Student: The target is the probable endopeptidase p60 from Listeria, possibly just one domain of it: MTTYKAKTFSNLNKEAKKYLGAKYKYGARGPKSFDCSGYTGYVYEKSVNKKLPRSAKQQYKSAKKVKKANLKKGDLVFFNYGSGIAHVGIYVGSGEMINAENSGVKYSKISSGYWKKYIAGYGRVAELK

The starting minibinder is: SENMSFDQMVPRFMRLFDRRREEAERSGESDEALGRIFELFMAALEIVEREGEDSEEARRMLRSLIRLLQ

This is the structural model for those sequences.
């Protein structure tokens, strides 16, 4: 069924937005609640049939590394709080990501403010048309 | 200590949290309390996002979480 969806950012984003406000729960993989990498994994699998590893650290390890200058909508943004990769979100353009935070799935700015200081890198896990 | 900024405490929290997570993974044991501790850490980050790193509430929360992990 999902194998017939076009692998586009539009389809990824449509799926991502379905879960705005979904509750955060450590270890959760959706669709009722998510942790950060459970959210990215669920969205990628459901929208464009791309399975991701379970943890944010493994998602970073497996992703094609992307320089900020080459960042595209749909790329993953990874965060390191001081002990390795610990958070991940989906870049949606305009300096924003969509991600599972404790208050729920939401948009957060990454081009300025608090999140910017923890960015560890960017990764591409699928070529989106 | 009590005079550490939120940003100074974050790496300490993460090291302690990761140590406990690795111990739980090696034992094969689920640690529900560890999950809740991480959720509270995420809540503290969200407070700092809104109020800035000098938020006393966020600092108090993070100090308490560090004590729980020690």
């Amino acid at each position: 069924m999902t194998t017939y969806k076009a692998k586009t950012f539009s389809n990824l984003n449509k799926e991502a937005k379905k879960y705005l406000g979904a509750k955060y729960k450590y270890g959760a993989r959706g669709p009722k609640s998510f942790d950060c990498s459970g959210y990215t994994g669920y969205v990628y699998e459901k929208s464009v049939n791309k399975k991701l590893p379970r943890s944010a650290k493994q998602q970073y390890k497996s992703a094609k590394k992307v320089k900020k200058a080459n960042l595209k909508k749909g790329d993953l943004v990874f965060f390191n709080y001081g002990s390795g990769i610990a958070h991940v979100g989906i870049y949606v353009g305009s300096g924003e990501m969509i991600n599972a935070e404790n208050s729920g799935v939401k948009y957060s700015k990454i081009s300025s403010g608090y999140w910017k200081k923890y960015i560890a890198g960017y990764g591409r896990v699928a070529e989106l048309k | 200590s009590e005079n550490m900024s939120f940003d100074q405490m974050v790496p300490r929290f993460m090291r302690l949290f990761d140590r406990r997570r690795e111990e739980a993974e090696r034992s094969g044991e689920s640690d529900e309390a560890l999950g809740r501790i991480f959720e509270l850490f995420m809540a503290a980050l969200e407070i700092v996002e809104r109020e800035g790193e000098d938020s006393e509430e966020a600092r108090r929360m993070l100090r308490s979480l560090i004590r729980l992990l020690q």

Tutor: Every structure and outcome we discuss is a model's prediction, with no experiment behind it.

Student: Does swapping the binder's proline 11 to methionine, arginine 15 to asparagine and phenylalanine 41 to methionine improve recognition?

Tutor: No, predicted recognition worsens. In the parent, our best design so far, Pro11 and Arg15 only graze the target's Tyr81 and Ser83, respectively, while Phe41 rests against Tyr81. The candidate cannot be placed reliably. Losing an aromatic partner for Tyr81 may hurt, but the swaps are not separated.

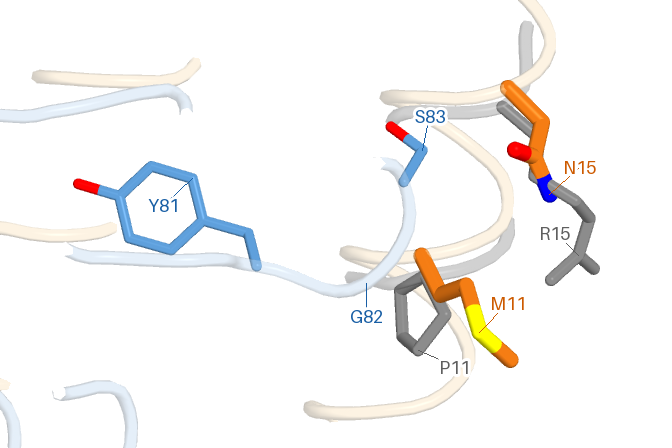
Proline 11 to methionine and arginine 15 to asparagine near the target's Tyr81, Gly82 and Ser83, with old side chains gray, new ones orange and target residues blue. Dashes in these pictures mark polar contacts in a single prediction; only those that persist from model to model count as bonds in the text.

Student: Predict the consequence of phenylalanine 17 to tyrosine with phenylalanine 41 to tyrosine.

Tutor: Probably much weaker engagement. The binder's Phe17, on helix 1, meets the target's Tyr26, and Phe41, on helix 2, meets its Tyr81. No trustworthy arrangement emerges afterward. Either added hydroxyl might be buried without a hydrogen-bond partner.

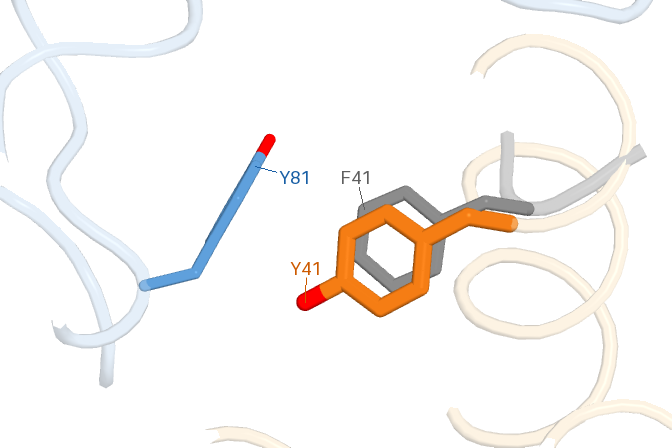
Phenylalanine 41 to tyrosine beside the target's Tyr81.

Student: Would aspartate 7 to asparagine compromise the binder's hold?

Tutor: Yes, the predicted hold loosens. Asp7, on helix 1, hydrogen-bonds to the target's Tyr114 and Tyr118 and forms a salt bridge with its Lys117. The candidate's placement is uncertain, but asparagine is similar in size and neutral, which suggests the negative charge matters.

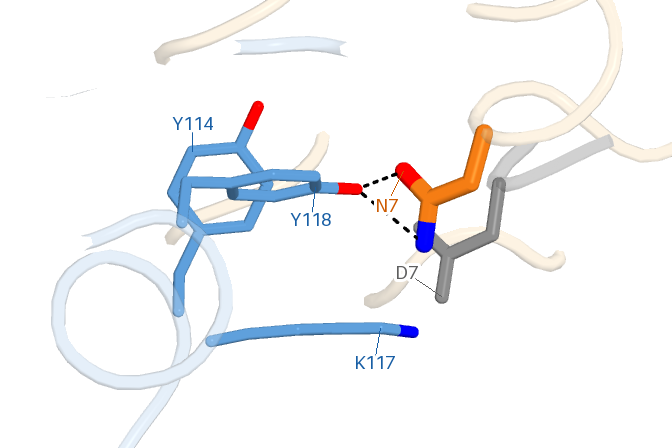
Aspartate 7 to asparagine by the target's Tyr114, Lys117 and Tyr118.

Student: Does arginine 15 to leucine weaken binding?

Tutor: Yes, it is predicted to, and the candidate has no dependable position on the target. Arg15 only brushes the target's Ser83, so the contacts do not explain the loss.

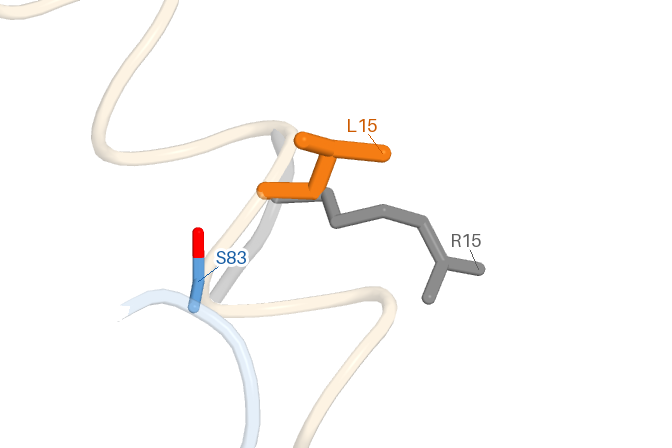
Arginine 15 to leucine near the target's Ser83.

Student: Do arginine 21 to leucine, glutamate 39 to methionine and glutamate 46 to aspartate improve recognition?

Tutor: No, predicted recognition worsens sharply, and the binding geometry is unresolved. Leucine removes a positive charge near the target's Lys57, which seems helpful. But Glu39 lies against the target's Tyr24 and Tyr26, hydrogen-bonding to the latter's backbone, which methionine's side chain cannot replicate. Glu46 hydrogen-bonds to the target's Asn102 and Ser103, and aspartate may fall short. No single swap can be blamed.

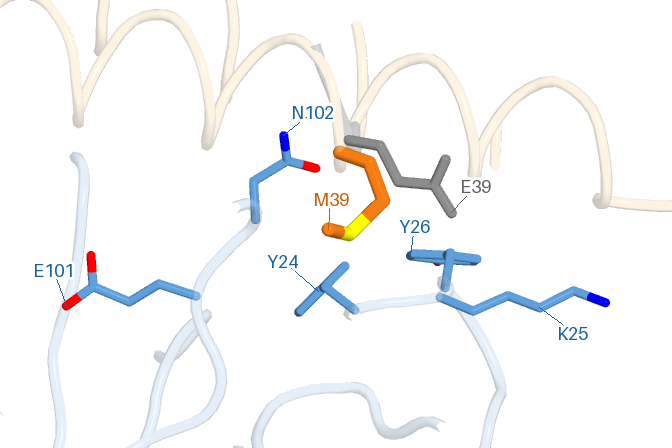
Glutamate 39 to methionine, overlaid on the parent's pose, with the target's Tyr24, Tyr26 and Asn102.

Student: What should I expect from phenylalanine 38 to tryptophan with glutamate 53 to proline?

Tutor: Probably stronger engagement, and this becomes the parent. On helix 2, Phe38 touches only the target's Tyr26, whereas Trp38 spans its Tyr24, Tyr26 and Tyr81 and hydrogen-bonds to Tyr24. In a binder loop, Pro53 gives up the salt bridge to the target's Lys117. The broader ring plausibly suits this cluster of tyrosines, though proline may also contribute by stiffening the loop.

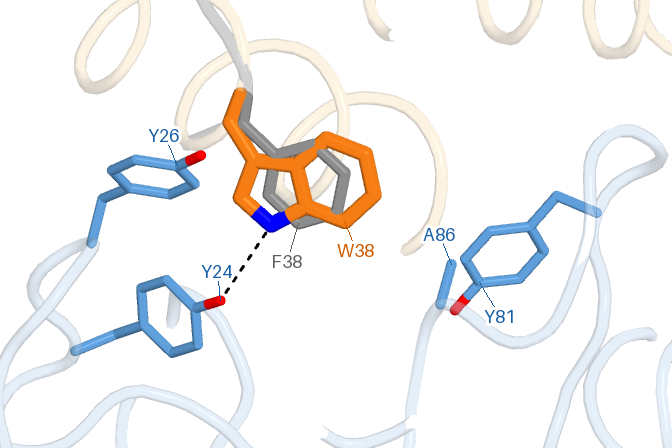
Phenylalanine 38 to tryptophan among the target's Tyr24, Tyr26, Tyr81 and Ala86.

Student: Would glutamate 49 to aspartate compromise the hold?

Tutor: Unlikely; the predicted hold stays about the same, so the parent stands. Glu49, on helix 2, touches and hydrogen-bonds to the target's Trp115 but sits near its like-charged Glu101. Asp49 instead meets the target's Tyr114 and bonds to its backbone, while the binder's Met42 loses the target's Asn102. Gains and losses may cancel.

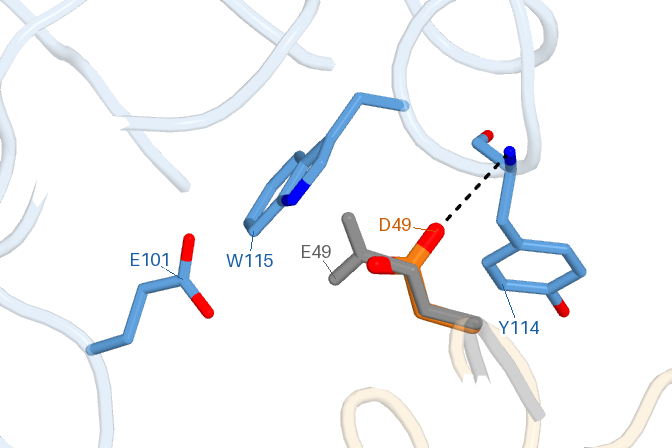
Glutamate 49 to aspartate near the target's Glu101, Tyr114 and Trp115.

Student: Does aspartate 18 to alanine weaken binding?

Tutor: No, predicted binding looks unaffected, and the parent keeps Asp18. Alanine drops the hydrogen bond from helix 1 to the target's Ser83, so that bond seems dispensable, perhaps because water can replace it.

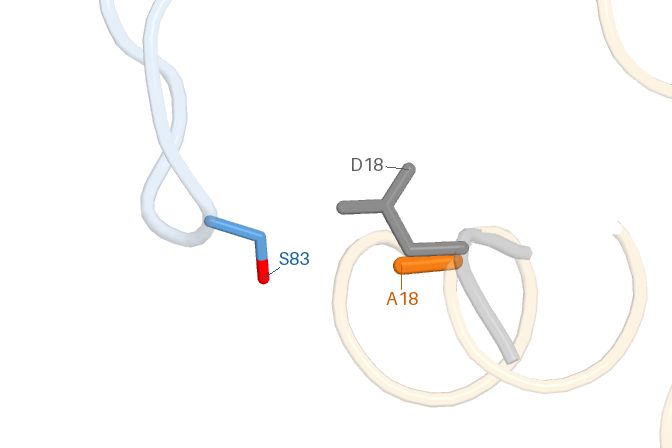
Aspartate 18 to alanine beside the target's Ser83.

Student: Do methionine 14 to alanine, valine 48 to alanine and glutamate 49 to aspartate improve recognition?

Tutor: Yes, predicted recognition improves greatly, giving a new parent. Met14 lies against the target's Tyr81 and Ser83; Ala14 meets its Tyr81 and Gly82. Position 48 has no lasting contact before or after. Asp49 again leaves the target's Trp115 and Glu101 for Tyr114. That swap was neutral alone, which points to the alanines or the combination. A smaller residue 14 may let helix 1 settle closer, consistent with the binder's Asp18 now nestling against the target's Ser83.

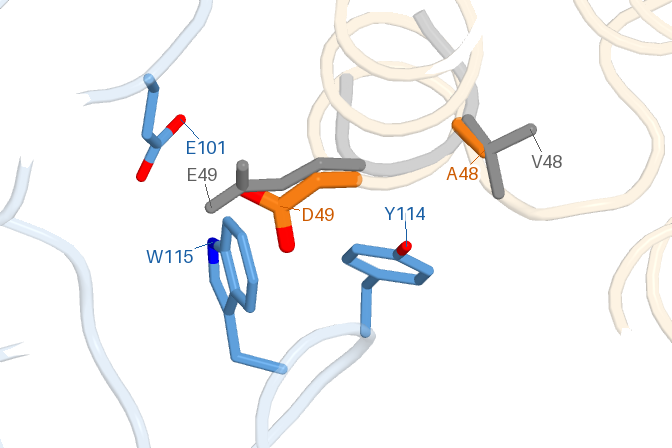
Glutamate 49 to aspartate and valine 48 to alanine near the target's Glu101, Tyr114 and Trp115.

Student: Predict the consequence of valine 10 to phenylalanine, tryptophan 38 to phenylalanine and phenylalanine 41 to leucine.

Tutor: Probably far weaker engagement, with no credible docked structure. All of these positions touch the target's Tyr81; Val10 also reaches its Tyr118, and Trp38 its Tyr24, Tyr26 and Ala86. Crowding at 10 or lost ring surface at 38 or 41 could each be responsible.

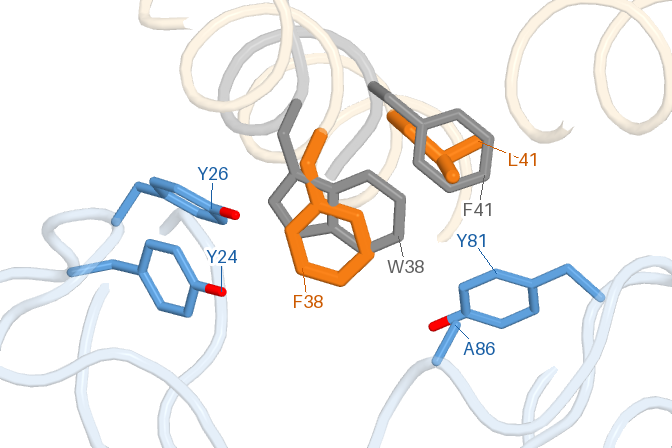
Tryptophan 38 to phenylalanine and phenylalanine 41 to leucine with the target's Tyr24, Tyr26, Tyr81 and Ala86.

Student: Would serine 27 to alanine compromise the hold?

Tutor: Unlikely; the modelled hold hardly changes, and the swap is not kept. Neither residue at this helix 1 position engages the target. The binder's Pro53 picks up the target's Tyr114, without evident benefit.

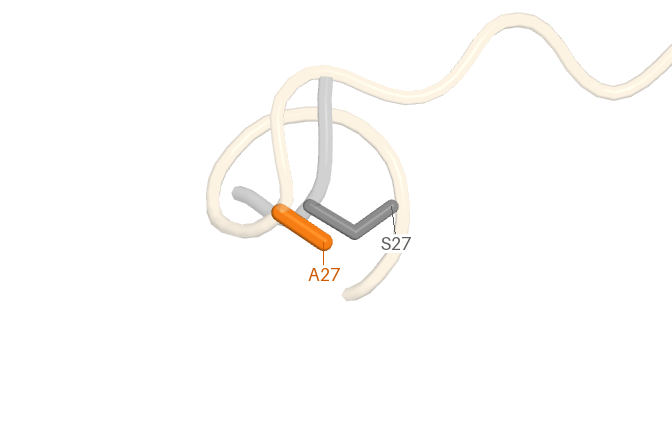
Serine 27 to alanine, with no target residue near enough to draw.

Student: Do alanine 14 to serine, phenylalanine 41 to isoleucine and aspartate 49 to valine weaken binding?

Tutor: Yes, severely, according to a prediction that leaves the binder's position in doubt. Serine brings a hydroxyl to where Ala14 meets the target's Tyr81 and Gly82, isoleucine removes a ring from Tyr81, and valine replaces the acid beside the target's Tyr114. Isoleucine and valine also favor helices less than alanine does. Any of these could contribute.

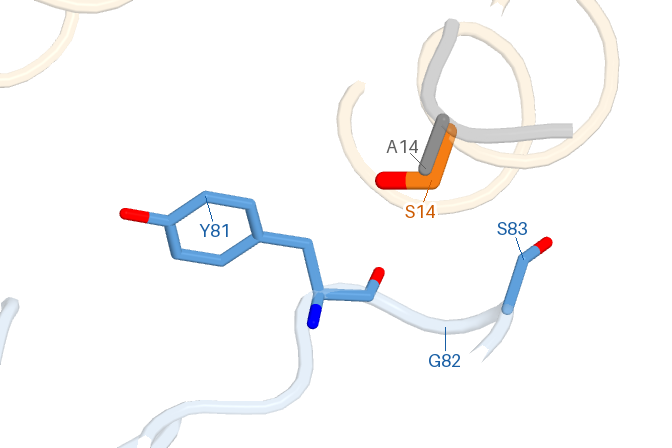
Alanine 14 to serine beside the target's Tyr81, Gly82 and Ser83.

Student: Does glutamine 8 to glutamate improve recognition?

Tutor: No; predicted recognition is essentially unaffected, and the parent stays. This helix 1 position makes no regular contact with either side chain. The binder's Ala43 and Pro53 newly touch the target's Asn102 and Tyr114, respectively, to little apparent effect.

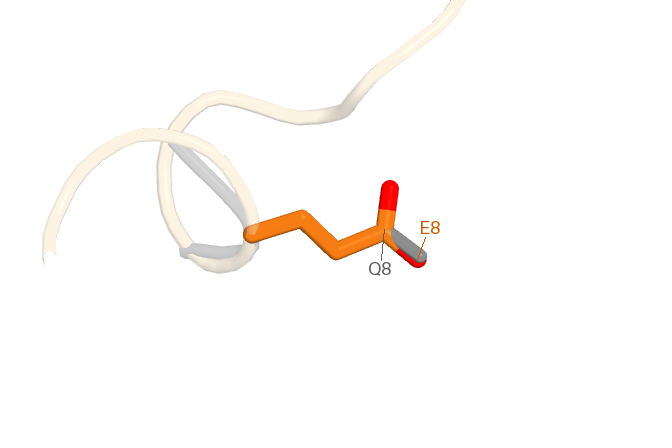
Glutamine 8 to glutamate, with no target residue within drawing range.

Student: What follows from phenylalanine 41 to methionine with glutamate 46 to serine?

Tutor: Probably much weaker engagement. Met41 still touches the target's Tyr81, though without a flat ring. Ser46 loses Glu46's contacts with the target's Glu101, Asn102 and Ser103, hydrogen bonds included. Removing the like charge beside Glu101 evidently does not compensate, and either swap could carry the cost.

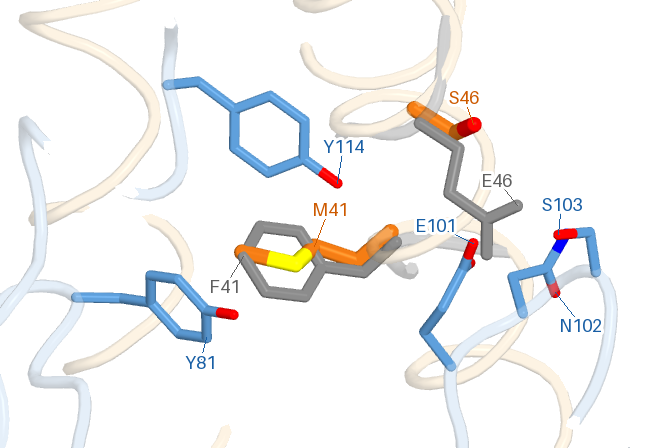
Glutamate 46 to serine and phenylalanine 41 to methionine near the target's Tyr81, Glu101, Asn102 and Ser103.

Student: Would glutamate 46 to arginine compromise the hold?

Tutor: Unlikely; the hold is predicted to tighten, and this becomes the parent. Where Glu46 puts a negative charge beside the target's Glu101, Arg46 forms a salt bridge and still hydrogen-bonds to the target's Asn102. Turning repulsion into attraction apparently outweighs the nearby positive charge of the target's Lys106 and the lost bonds to its Ser103. The binder's Trp38 also loses its hydrogen bond to the target's Tyr24, so that bond seems optional.

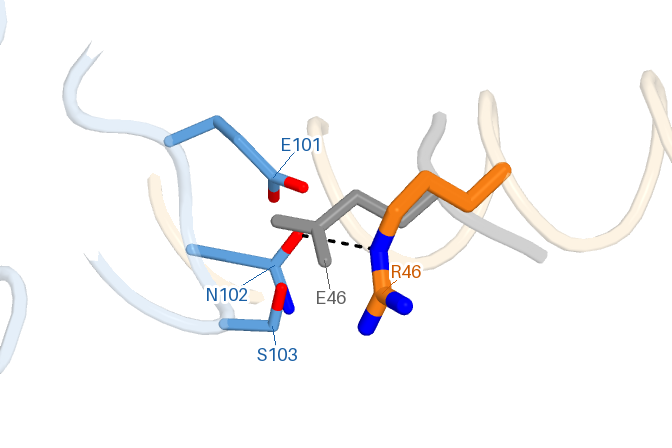
Glutamate 46 to arginine by the target's Glu101, Asn102 and Ser103.

Student: Do aspartate 7 to glycine and leucine 45 to glutamate weaken binding?

Tutor: Yes, predicted binding falls steeply, and no convincing complex emerges. Glycine removes Asp7's hydrogen bond and contact with the target's Tyr114 and may loosen helix 1. Glutamate puts a charge where Leu45, on helix 2, covers the target's Tyr81. Both look costly, but their shares are unknown.

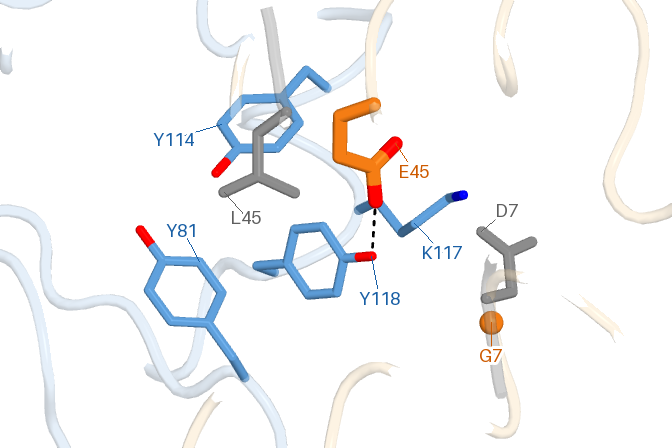
Leucine 45 to glutamate and aspartate 7 to glycine with the target's Tyr81, Tyr114, Lys117 and Tyr118.

Student: Do phenylalanine 6 to leucine and leucine 45 to tyrosine improve recognition?

Tutor: No, predicted recognition worsens greatly. Leu6 touches the target's Tyr114, as Phe6 does. Tyr45 keeps the target's Tyr81, adds its Tyr114, Trp115 and Tyr118, and hydrogen-bonds to the backbone of Tyr114 and Trp115. These richer contacts do not explain the loss; the bulkier residue 45 may strain the fit, or the ring at 6 may be missed.

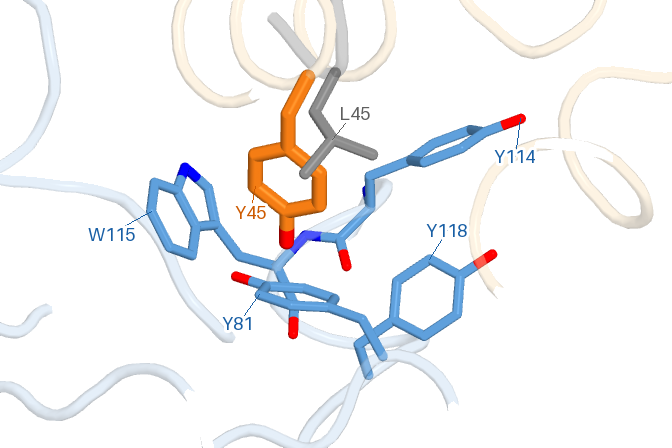
Leucine 45 to tyrosine among the target's Tyr81, Tyr114, Trp115 and Tyr118.

Student: Which design is best overall?

Tutor: The parent carrying Ala14, Trp38, Arg46, Ala48, Asp49 and Pro53, which has a confidently modelled interface and is predicted to bind far better than the start: SENMSFDQMVPRFARLFDRRREEAERSGESDEALGRIWELFMAALRIADREGPDSEEARRMLRSLIRLLQ

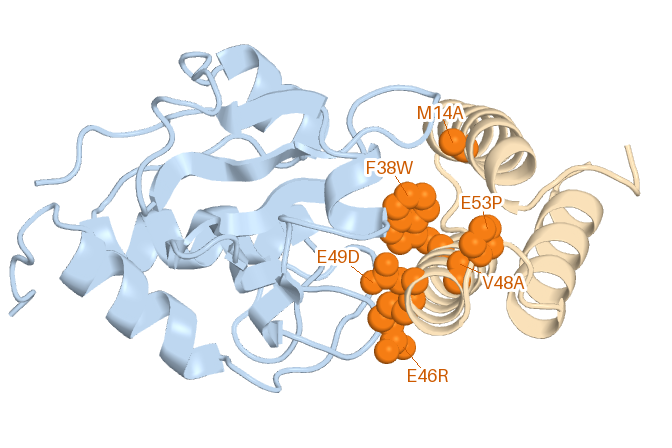
The whole final complex, with the target pale blue, the binder pale orange and side chains that differ from the start as orange spheres.

Student: What does this target want from a binder?

Tutor: The predictions favor nonpolar cover for its tyrosines. The binder's Val10, Ala14, Trp38, Phe41 and Leu45 surround the target's Tyr81, while Phe17 and Trp38 cover its Tyr26. The binder's Phe6, Asp7, Ala48 and Asp49 meet the target's Tyr114. The favored design is small at 14 and broadly aromatic at 38, though both choices arrive with other swaps.

Single swaps give the clearest advice: keep an acid at binder position 7, place arginine at 46 opposite the target's Glu101, and avoid leucine in place of Arg15. Binder positions 8, 18 and 27 tolerate the swaps tried.

More tentatively, avoid replacing Phe41 or putting charge or bulk at 45, since every such candidate fares worse, always with other swaps present. Extra contacts alone do not ensure better predicted binding.